Q: The target is a thioesterase domain-containing protein from Kalanchoe fedtschenkoi.

Target sequence: MSTPGSKTAALDAPLHIFGFEFEDLSTRKVSGRLRVTPICCQSWSAEEEVLHGGVSAVIAEALASIGAHMACGFDRIAGVQLSINHFAHAVVGDVVFAEAVPQYIVKTLQVWEVKIRKVEPYDRQKQTDDEVVAISRVAVLTNMPVPENATAARTLKQFAKL

Starting minibinder: GNYQSRQALLTLMVAAYDAAEDSEDEEQKEKFLELVEKADELMVELDENEDDEEVEEEIMKEFDKIVKEFRKLLKEQAKKRQ

Backbone model:
């Protein structure tokens, strides 16, 4: 379990378990960071533990869904398709930065792109070609009715930069 | 219920969006996105009438017309790549 009381714990239990920490939460961008720990890794390689591709997919779906939720005015949403391409490994101790941005929005469908890249412990703000770990496109259905007093929507409204 | 119709509309919307992103010129891209928007309108109508089988049938007739146009645009896209 990661730190209790984090913004992530309130928003997405799987991401919280992996130790993901949200940074930006707005209709234009959702982002955050994950320090890769053994719980995030697949034991496929006998020589090193690498970030599980499934964890990358969970990050992508969660960020896109949160972004879509805010962008559609907090109506009910459902993730419906995710595609993901994996380009590089991240290993225990690495920090990955994930950023979701909207690509296309209509009344019932939003498409978000999520890029996950390795970042150094030091400032990488000038690195436009940071080593890309994965790129995902997430299609989200929107405009579904939301039950009154839905807890997830209330929690997200508290943290969102609207 | 109408889950199968919703799934068909969603599948078309995503496929047409993907084709738009694959398009090499702006006119072709806009044609694919127009199909996404038409399907989006049908999805809204389906959501507003989820228990009305007659409305659902009319929606799916319009869906079929969109599918035919989508296939036509895909053939045009394939020729331009040759």
């Amino acid at each position: 379990m990661s730190t209790p009381g984090s913004k992530t714990a309130a928003l997405d239990a799987p991401l919280h378990i992996f130790g993901f920490e949200f940074e930006d939460l707005s209709t234009r961008k959702v982002s955050g960071r994950l320090r890769v720990t053994p719980i995030c890794c697949q034991s496929w390689s006998a020589e090193e533990e690498v970030l599980h591709g499934g964890v990358s997919a969970v990050i992508a779906e969660a960020l896109a869904s949160i972004g879509a939720h805010m962008a559609c005015g907090f109506d009910r949403i459902a993730g419906v398709q995710l595609s993901i391409n994996h380009f590089a490994h991240a290993v225990v101790g690495d920090v990955v930065f994930a950023e979701a941005v909207p690509q296309y929005i209509v009344k019932t469908l939003q498409v978000w792109e999520v890029k996950i890249r390795k970042v150094e412990p030091y400032d990488r703000q000038k690195q436009t070609d940071d080593e890309v770990v994965a790129i995902s496109r997430v299609a989200v259905l929107t405009n579904m009715p939301v039950p009154e007093n839905a807890t997830a929507a209330r929690t997200l409204k508290q943290f969102a930069k609207l | 219920g109408n889950y199968q119709s919703r799934q068909a509309l969603l599948t078309l919307m995503v496929a047409a969006y993907d084709a738009a992103e694959d398009s090499e010129d702006e006119e072709q891209k806009e044609k694919f996105l127009e199909l996404v928007e038409k399907a989006d309108e049908l999805m809204v109508e389906l959501d507003e009438n989820e228990d009305d089988e007659e409305v659902e049938e009319e929606i799916m007739k319009e869906f079929d017309k969109i599918v035919k146009e989508f296939r036509k645009l895909l053939k045009e896209q394939a020729k331009k790549r040759q």

A: Every structure and binding outcome discussed here is a computational prediction, not a measurement.

Q: What does R6V do, near the start of the binder's first helix?

A: It makes no real difference to predicted binding. R6 only grazes the target's L141 and M144, and valine keeps just a light touch on L141. The long, charged side chain seems to contribute little here. The starting sequence remains the working design.

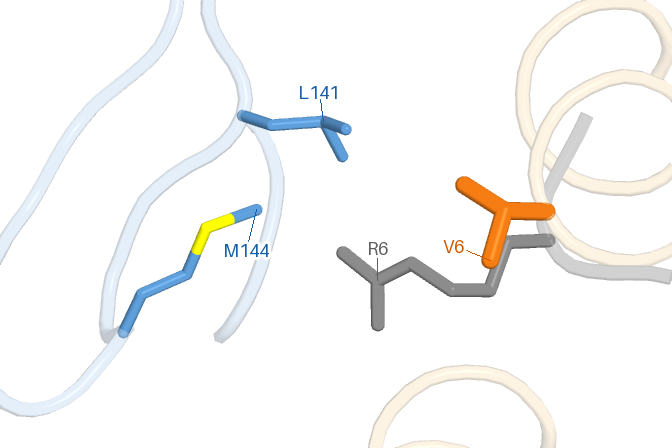
R6V beside the target's L141 and M144, with the old side chain in gray, the new one in orange and target residues in blue. The close-ups each come from a single predicted structure, whose polar contacts are dashed; a bond that most other predictions lack is treated as absent in the text.

Q: What about V14G, further along that helix?

A: That brings a large predicted loss. V14 rests against the target's Q81, whereas with glycine the binder has no reliably modelled placement, so there are no new contacts to read. Glycine removes the side chain and also favors a helix less, and either effect could be responsible. V14 stays.

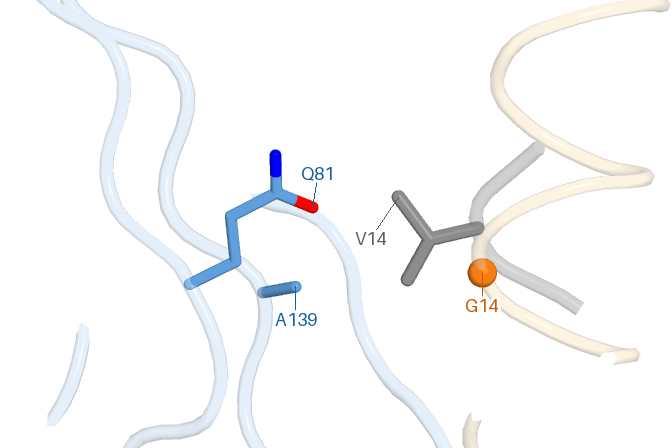
V14G with the target's Q81 and A139.

Q: How does E37K, in the binder's second helix, compare?

A: The prediction is about level. Glutamate and lysine both merely brush the target's Y104 and V106. Since reversing the charge matters so little, the position probably lies at the rim of the interface. The replacement is not kept.

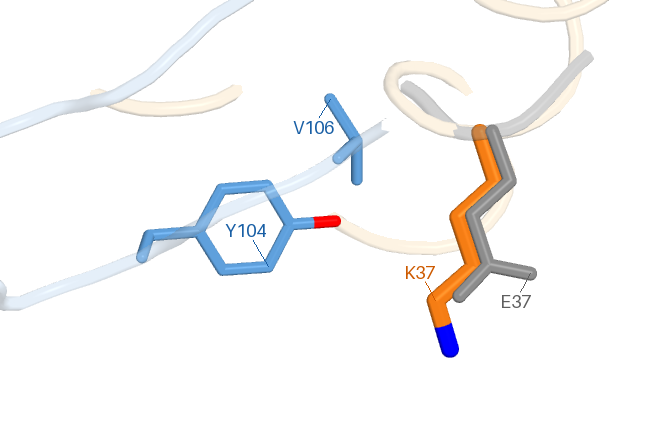
E37K with the target's Y104 and V106.

Q: And shortening an acidic side chain in the first helix, with E21D?

A: Predicted binding is essentially unchanged. E21 has no consistent partner, while D21 forms a salt bridge with the target's R137. That new pairing brings no evident benefit, perhaps because the binder's D18 already pairs with the same arginine. The working design keeps E21.

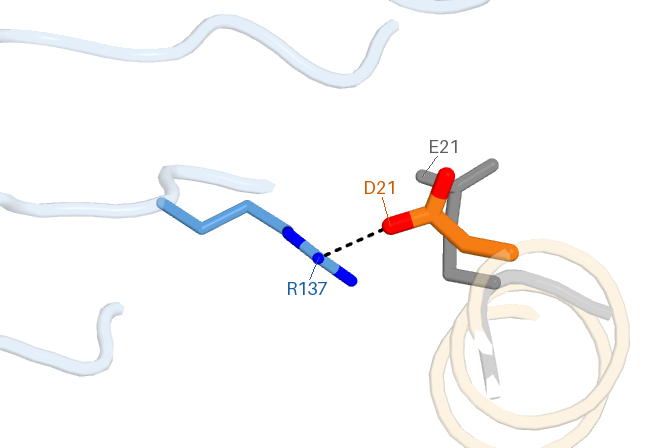
E21D with the target's R137.

Q: What happens with D47I in the second helix?

A: This design shows a predicted gain. The aspartate hardly reaches the target's T108, but isoleucine settles against M144 in a target loop. A hydrophobic side chain is a more natural neighbor for methionine than a carboxylate is, which plausibly explains the result. D47I enters the working design.

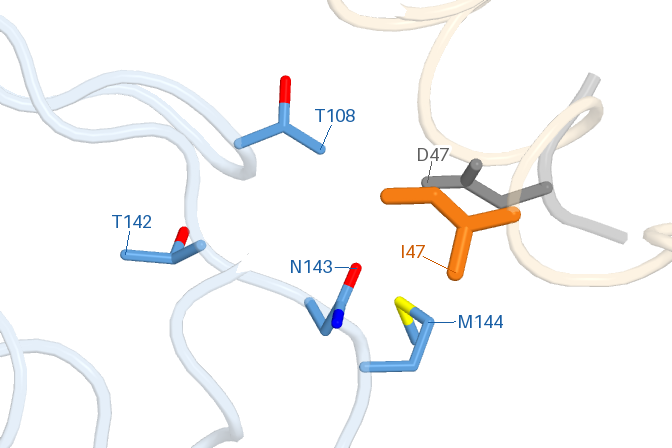
D47I with the target's T108, T142, N143 and M144.

Q: With that in place, what comes of E37Q?

A: Neither a gain nor a loss is predicted. Glutamine skims the target's Y104 just as glutamate does. The contact between the binder's I47 and the target's M144 drops out, an early sign that it is not firmly held. Position 37 tolerates negative, positive and neutral side chains alike, and E37 stays.

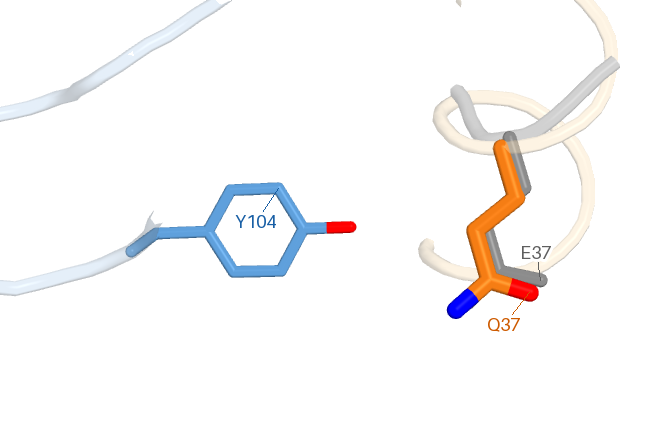
E37Q with the target's Y104.

Q: How does L10V fare in the first helix?

A: It gives a predicted gain. In the working design L10 makes only glancing contact with the target's L109, whereas V10 packs against V80 on a target strand. The shorter, branched side chain may fit this hydrophobic patch more neatly. The gain comes even though the binder's I47 again lets go of the target's M144. L10V is carried forward alongside D47I.

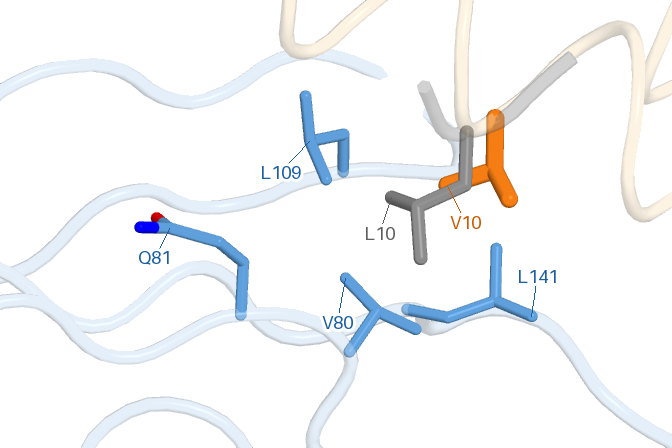
L10V with the target's V80, Q81, L109 and L141.

Q: What if D18N takes a charge off the first helix?

A: The predicted outcome is much the same. The salt bridge from D18 to the target's R137 becomes a hydrogen bond from N18, and the binder's E21 now leans on that arginine too. A neutral polar group of the same length apparently serves about as well in this pose. D18 is retained.

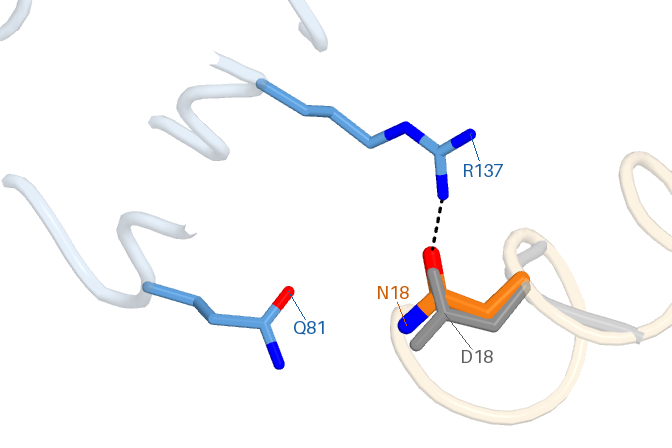
D18N with the target's Q81 and R137, the old binder overlaid on the new pose.

Q: What is the result of V36P in the second helix?

A: A large loss is predicted. Proline lies against the target's Y104 just as valine does, so the contacts do not explain it. The likely cause is within the binder: proline lacks the backbone NH that a helix needs for hydrogen bonding, and it tends to introduce a kink. V36 stays.

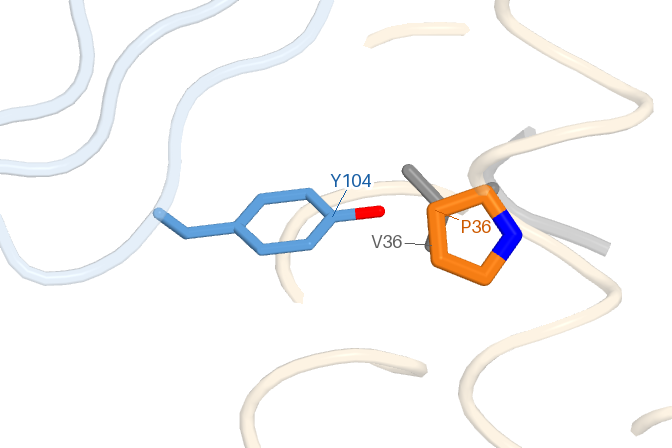
V36P with the target's Y104.

Q: And L33K, one turn earlier?

A: Here too the predicted loss is large. L33 packs against the ring of the target's Y104, but lysine finds no lasting contact. The binder picks up other contacts, Y17 with the target's Q103 and both V44 and I47 with the target's T108, without making up the difference. Placing a charge where a hydrophobic residue covers the ring, and may also support the binder's own fold, is probably costly. The leucine is kept.

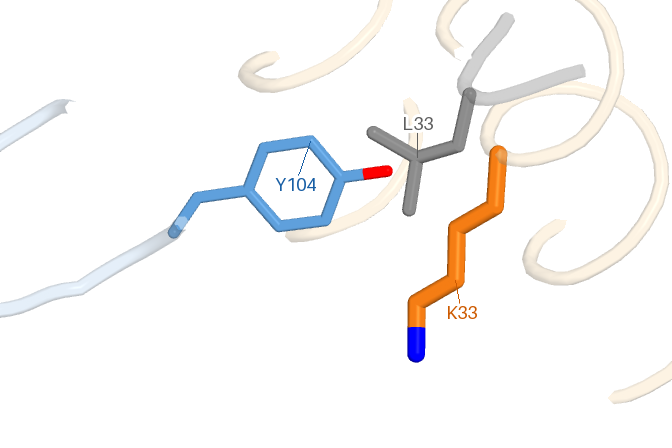
L33K with the target's Y104.

Q: Back in the first helix, what does V14Q do?

A: It leads to a predicted loss. Valine packs against the target's Q81 and L109, while glutamine hydrogen-bonds to Q81 and reaches V111. Around it, the binder's V10 gains the target's L109 and I47 gains T108, but the binder's Y17, L33 and V44 part from the target's V111, Y104 and K107, respectively. Taken with the glycine result, this suggests that position 14 suits a compact hydrophobic side chain, and that a new hydrogen bond does not repay disturbed packing. V14 remains.

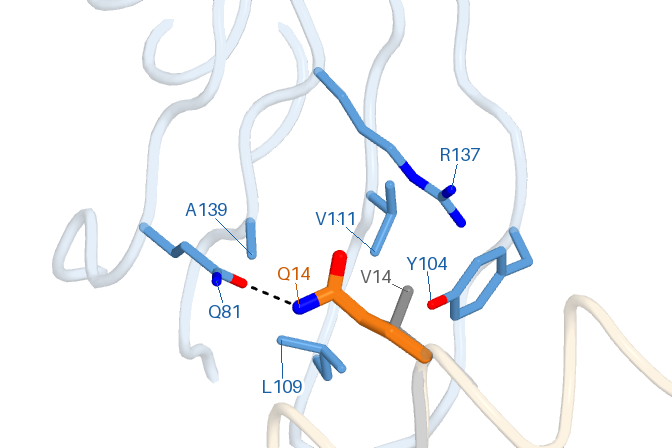
V14Q with the target's Q81, Y104, L109, V111, R137 and A139, the old binder overlaid on the new pose.

Q: How does V36I compare with the working design?

A: The two are roughly even in predicted binding. Isoleucine sits against the target's Y104 as valine does. The extra carbon seems to fit without adding anything, and unlike proline it leaves the backbone's hydrogen bonding available. The working design is unchanged.

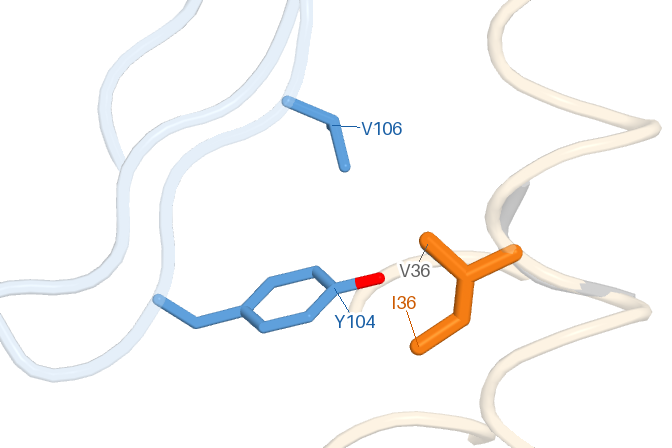
V36I with the target's Y104 and V106.

Q: What about Y17K in the first helix?

A: The prediction is a large loss. Y17 packs against the target's Y104 and V111, and lysine holds on to Y104 alone. The binder's L33 also comes away from Y104, although its Q7 gains a hydrogen bond to the backbone of the target's V80, and its V10 gains packing with the target's Q81 and L109. A positive charge may be poorly suited to this largely hydrophobic spot, with the target's R137 nearby. The replacement is dropped.

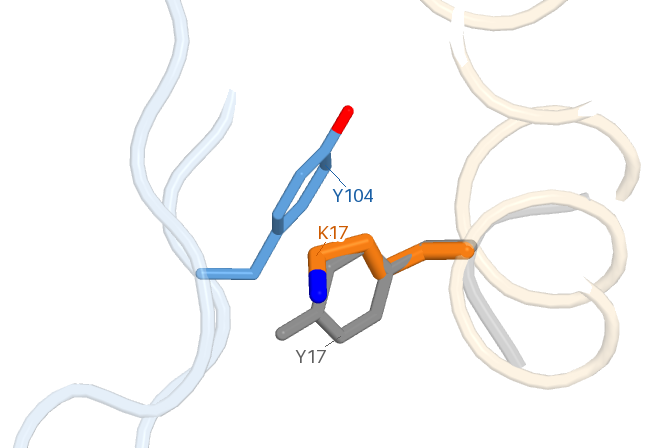
Y17K with the target's Y104.

Q: And Y17L at the same position?

A: That one is a predicted gain. Leucine also keeps the target's Y104 and gives up V111, and the binder shifts its pose. Its Q7 now hydrogen-bonds to the target's Q81 and to the backbone of V80, and its V10 packs against Q81, while its L33 and V36 leave Y104.

Lysine produces several of the same changes, so those contacts alone cannot explain the gain. A reasonable inference is that a smaller residue lets the first helix reseat, and that this pays off when the residue is hydrophobic and uncharged. Y17L joins L10V and D47I in the working design.

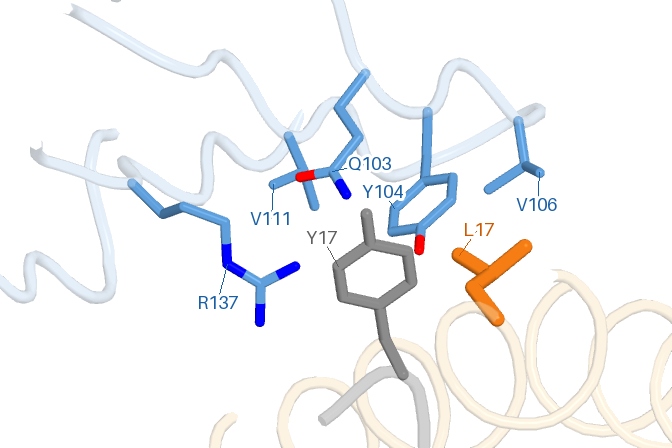
Y17L with the target's Q103, Y104, V106, V111 and R137.

Q: What does lengthening its neighbor with D18E do?

A: It causes a large predicted loss. In the shifted pose, D18 packs against and hydrogen-bonds to the target's Y104, and forms a salt bridge with R137. Glutamate only grazes both, and the binder's E21 takes up the salt bridge. Further along the helix, Q7 loses its hydrogen bonds to the target's V80 and Q81, and V10 loses its packing on Q81. Length seems to matter more than charge, since asparagine is tolerated, though that comparison comes from before the shift. D18 stays.

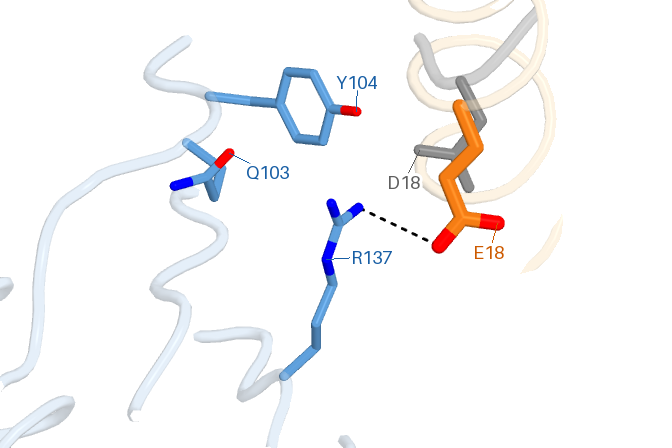
D18E with the target's Q103, Y104 and R137.

Q: How does the binder respond to V10Q?

A: With a large predicted loss. V10 now nestles among the target's V80, Q81, L109 and L141, and glutamine keeps only V80. The binder's Q7 and T11 lose their hydrogen bonds to the target, and the return of its L33 to the target's Y104 does not compensate. Valine outdoes both leucine and glutamine, which points to a site that prefers something short and nonpolar. V10 is kept.

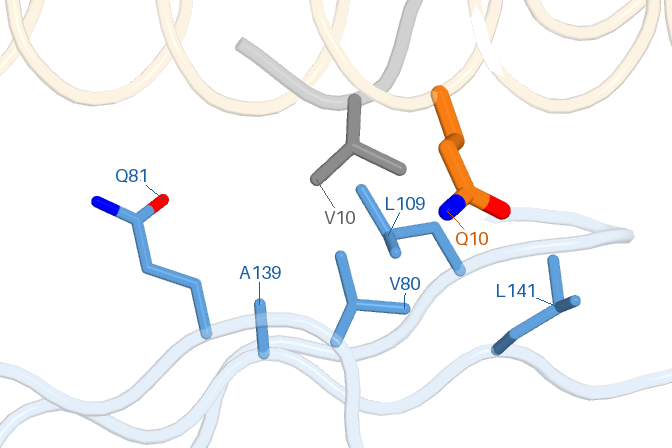
V10Q with the target's V80, Q81, L109, A139 and L141.

Q: What about T11L, right beside it?

A: A loss is predicted for this design. T11 hydrogen-bonds to the target's Q81, whereas leucine has no hydroxyl and scarcely meets it. The binder's Q7 and V10 lose their hold on Q81 as well. The threonine appears to support a small network around that glutamine which added hydrophobic bulk cannot replace, so T11 remains.

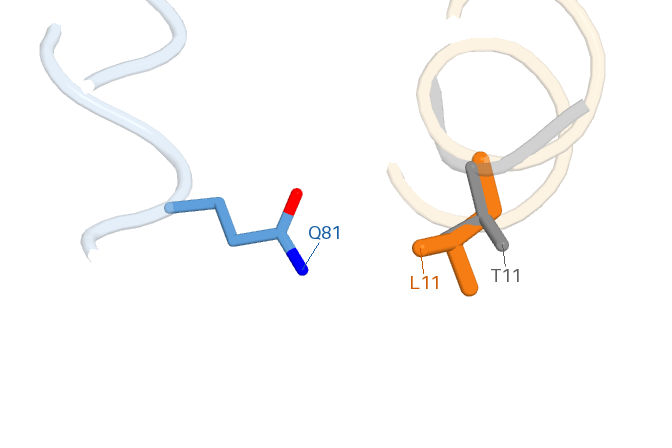
T11L with the target's Q81.

Q: And M43F in the second helix?

A: It comes out as a large predicted loss. Methionine packs against the target's T108 and L141, while phenylalanine keeps only L141. The effect extends to the first helix, where Q7 loses its hydrogen bonds to the target's V80 and Q81, and V10 leaves the target's L109. The rigid ring probably cannot adapt to the space as flexible methionine does, and so unsettles the binder. M43 stays.

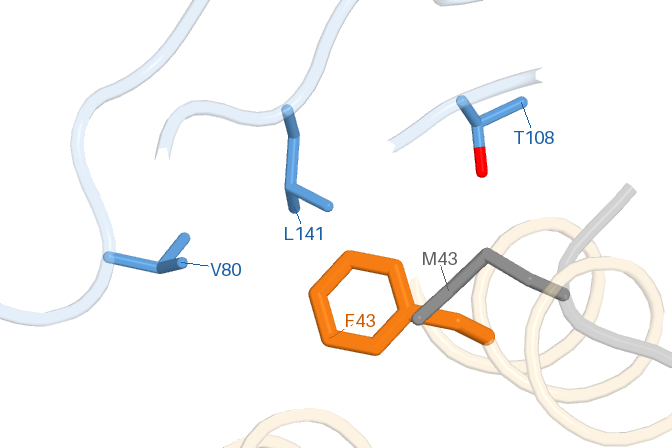
M43F with the target's V80, T108 and L141.

Q: Which design is best overall?

A: The one combining L10V, Y17L and D47I. It shows a large predicted gain over the start, and its interface is modelled with confidence.

Final sequence: GNYQSRQALVTLMVAALDAAEDSEDEEQKEKFLELVEKADELMVELIENEDDEEVEEEIMKEFDKIVKEFRKLLKEQAKKRQ

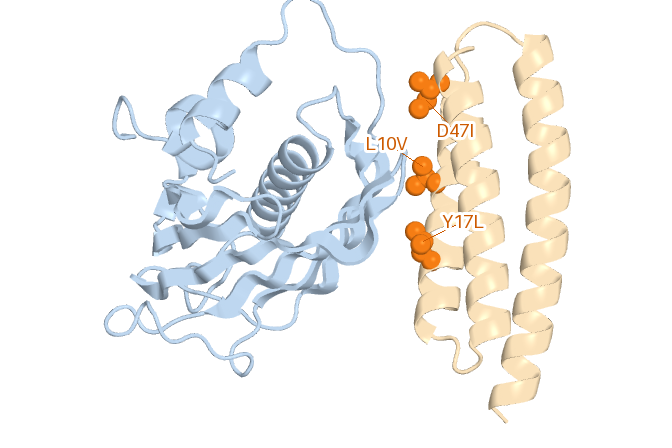
The whole final complex, with the target in pale blue, the binder in pale orange and the side chains that differ from the start as orange spheres.

Q: What does this target want from a binder?

A: Along the binder's first helix, the predictions favor compact hydrophobic residues against the target's strands: valine at 10 among V80, Q81, L109 and L141, valine at 14, and leucine at 17 against Y104. Polar residues flank them, with the binder's Q7 and T11 hydrogen-bonding to the target's Q81, and the short D18 meeting the target's Y104 and R137. The binder's M13 also packs on the target's L109, though no replacement tests it.

On the second helix, they favor flexible methionine at 43 against the target's T108 and L141, and a hydrophobic residue at 47 near the target's M144, a contact that comes and goes but is present in the final design. The binder's D40, also untested, packs against the target's V106 and K107 and hydrogen-bonds to the loop at K107 and T108. Positions 33 and 36 are best left as helix-compatible hydrophobic residues, although neither packs on the target in the final pose. Binder positions 6, 21 and 37 tolerate the replacements tried.

The predictions disfavor glycine at 14, proline at 36, glutamine at 10 or 14, lysine at 17 or 33, leucine at 11, the longer glutamate at 18, and a phenylalanine ring at 43.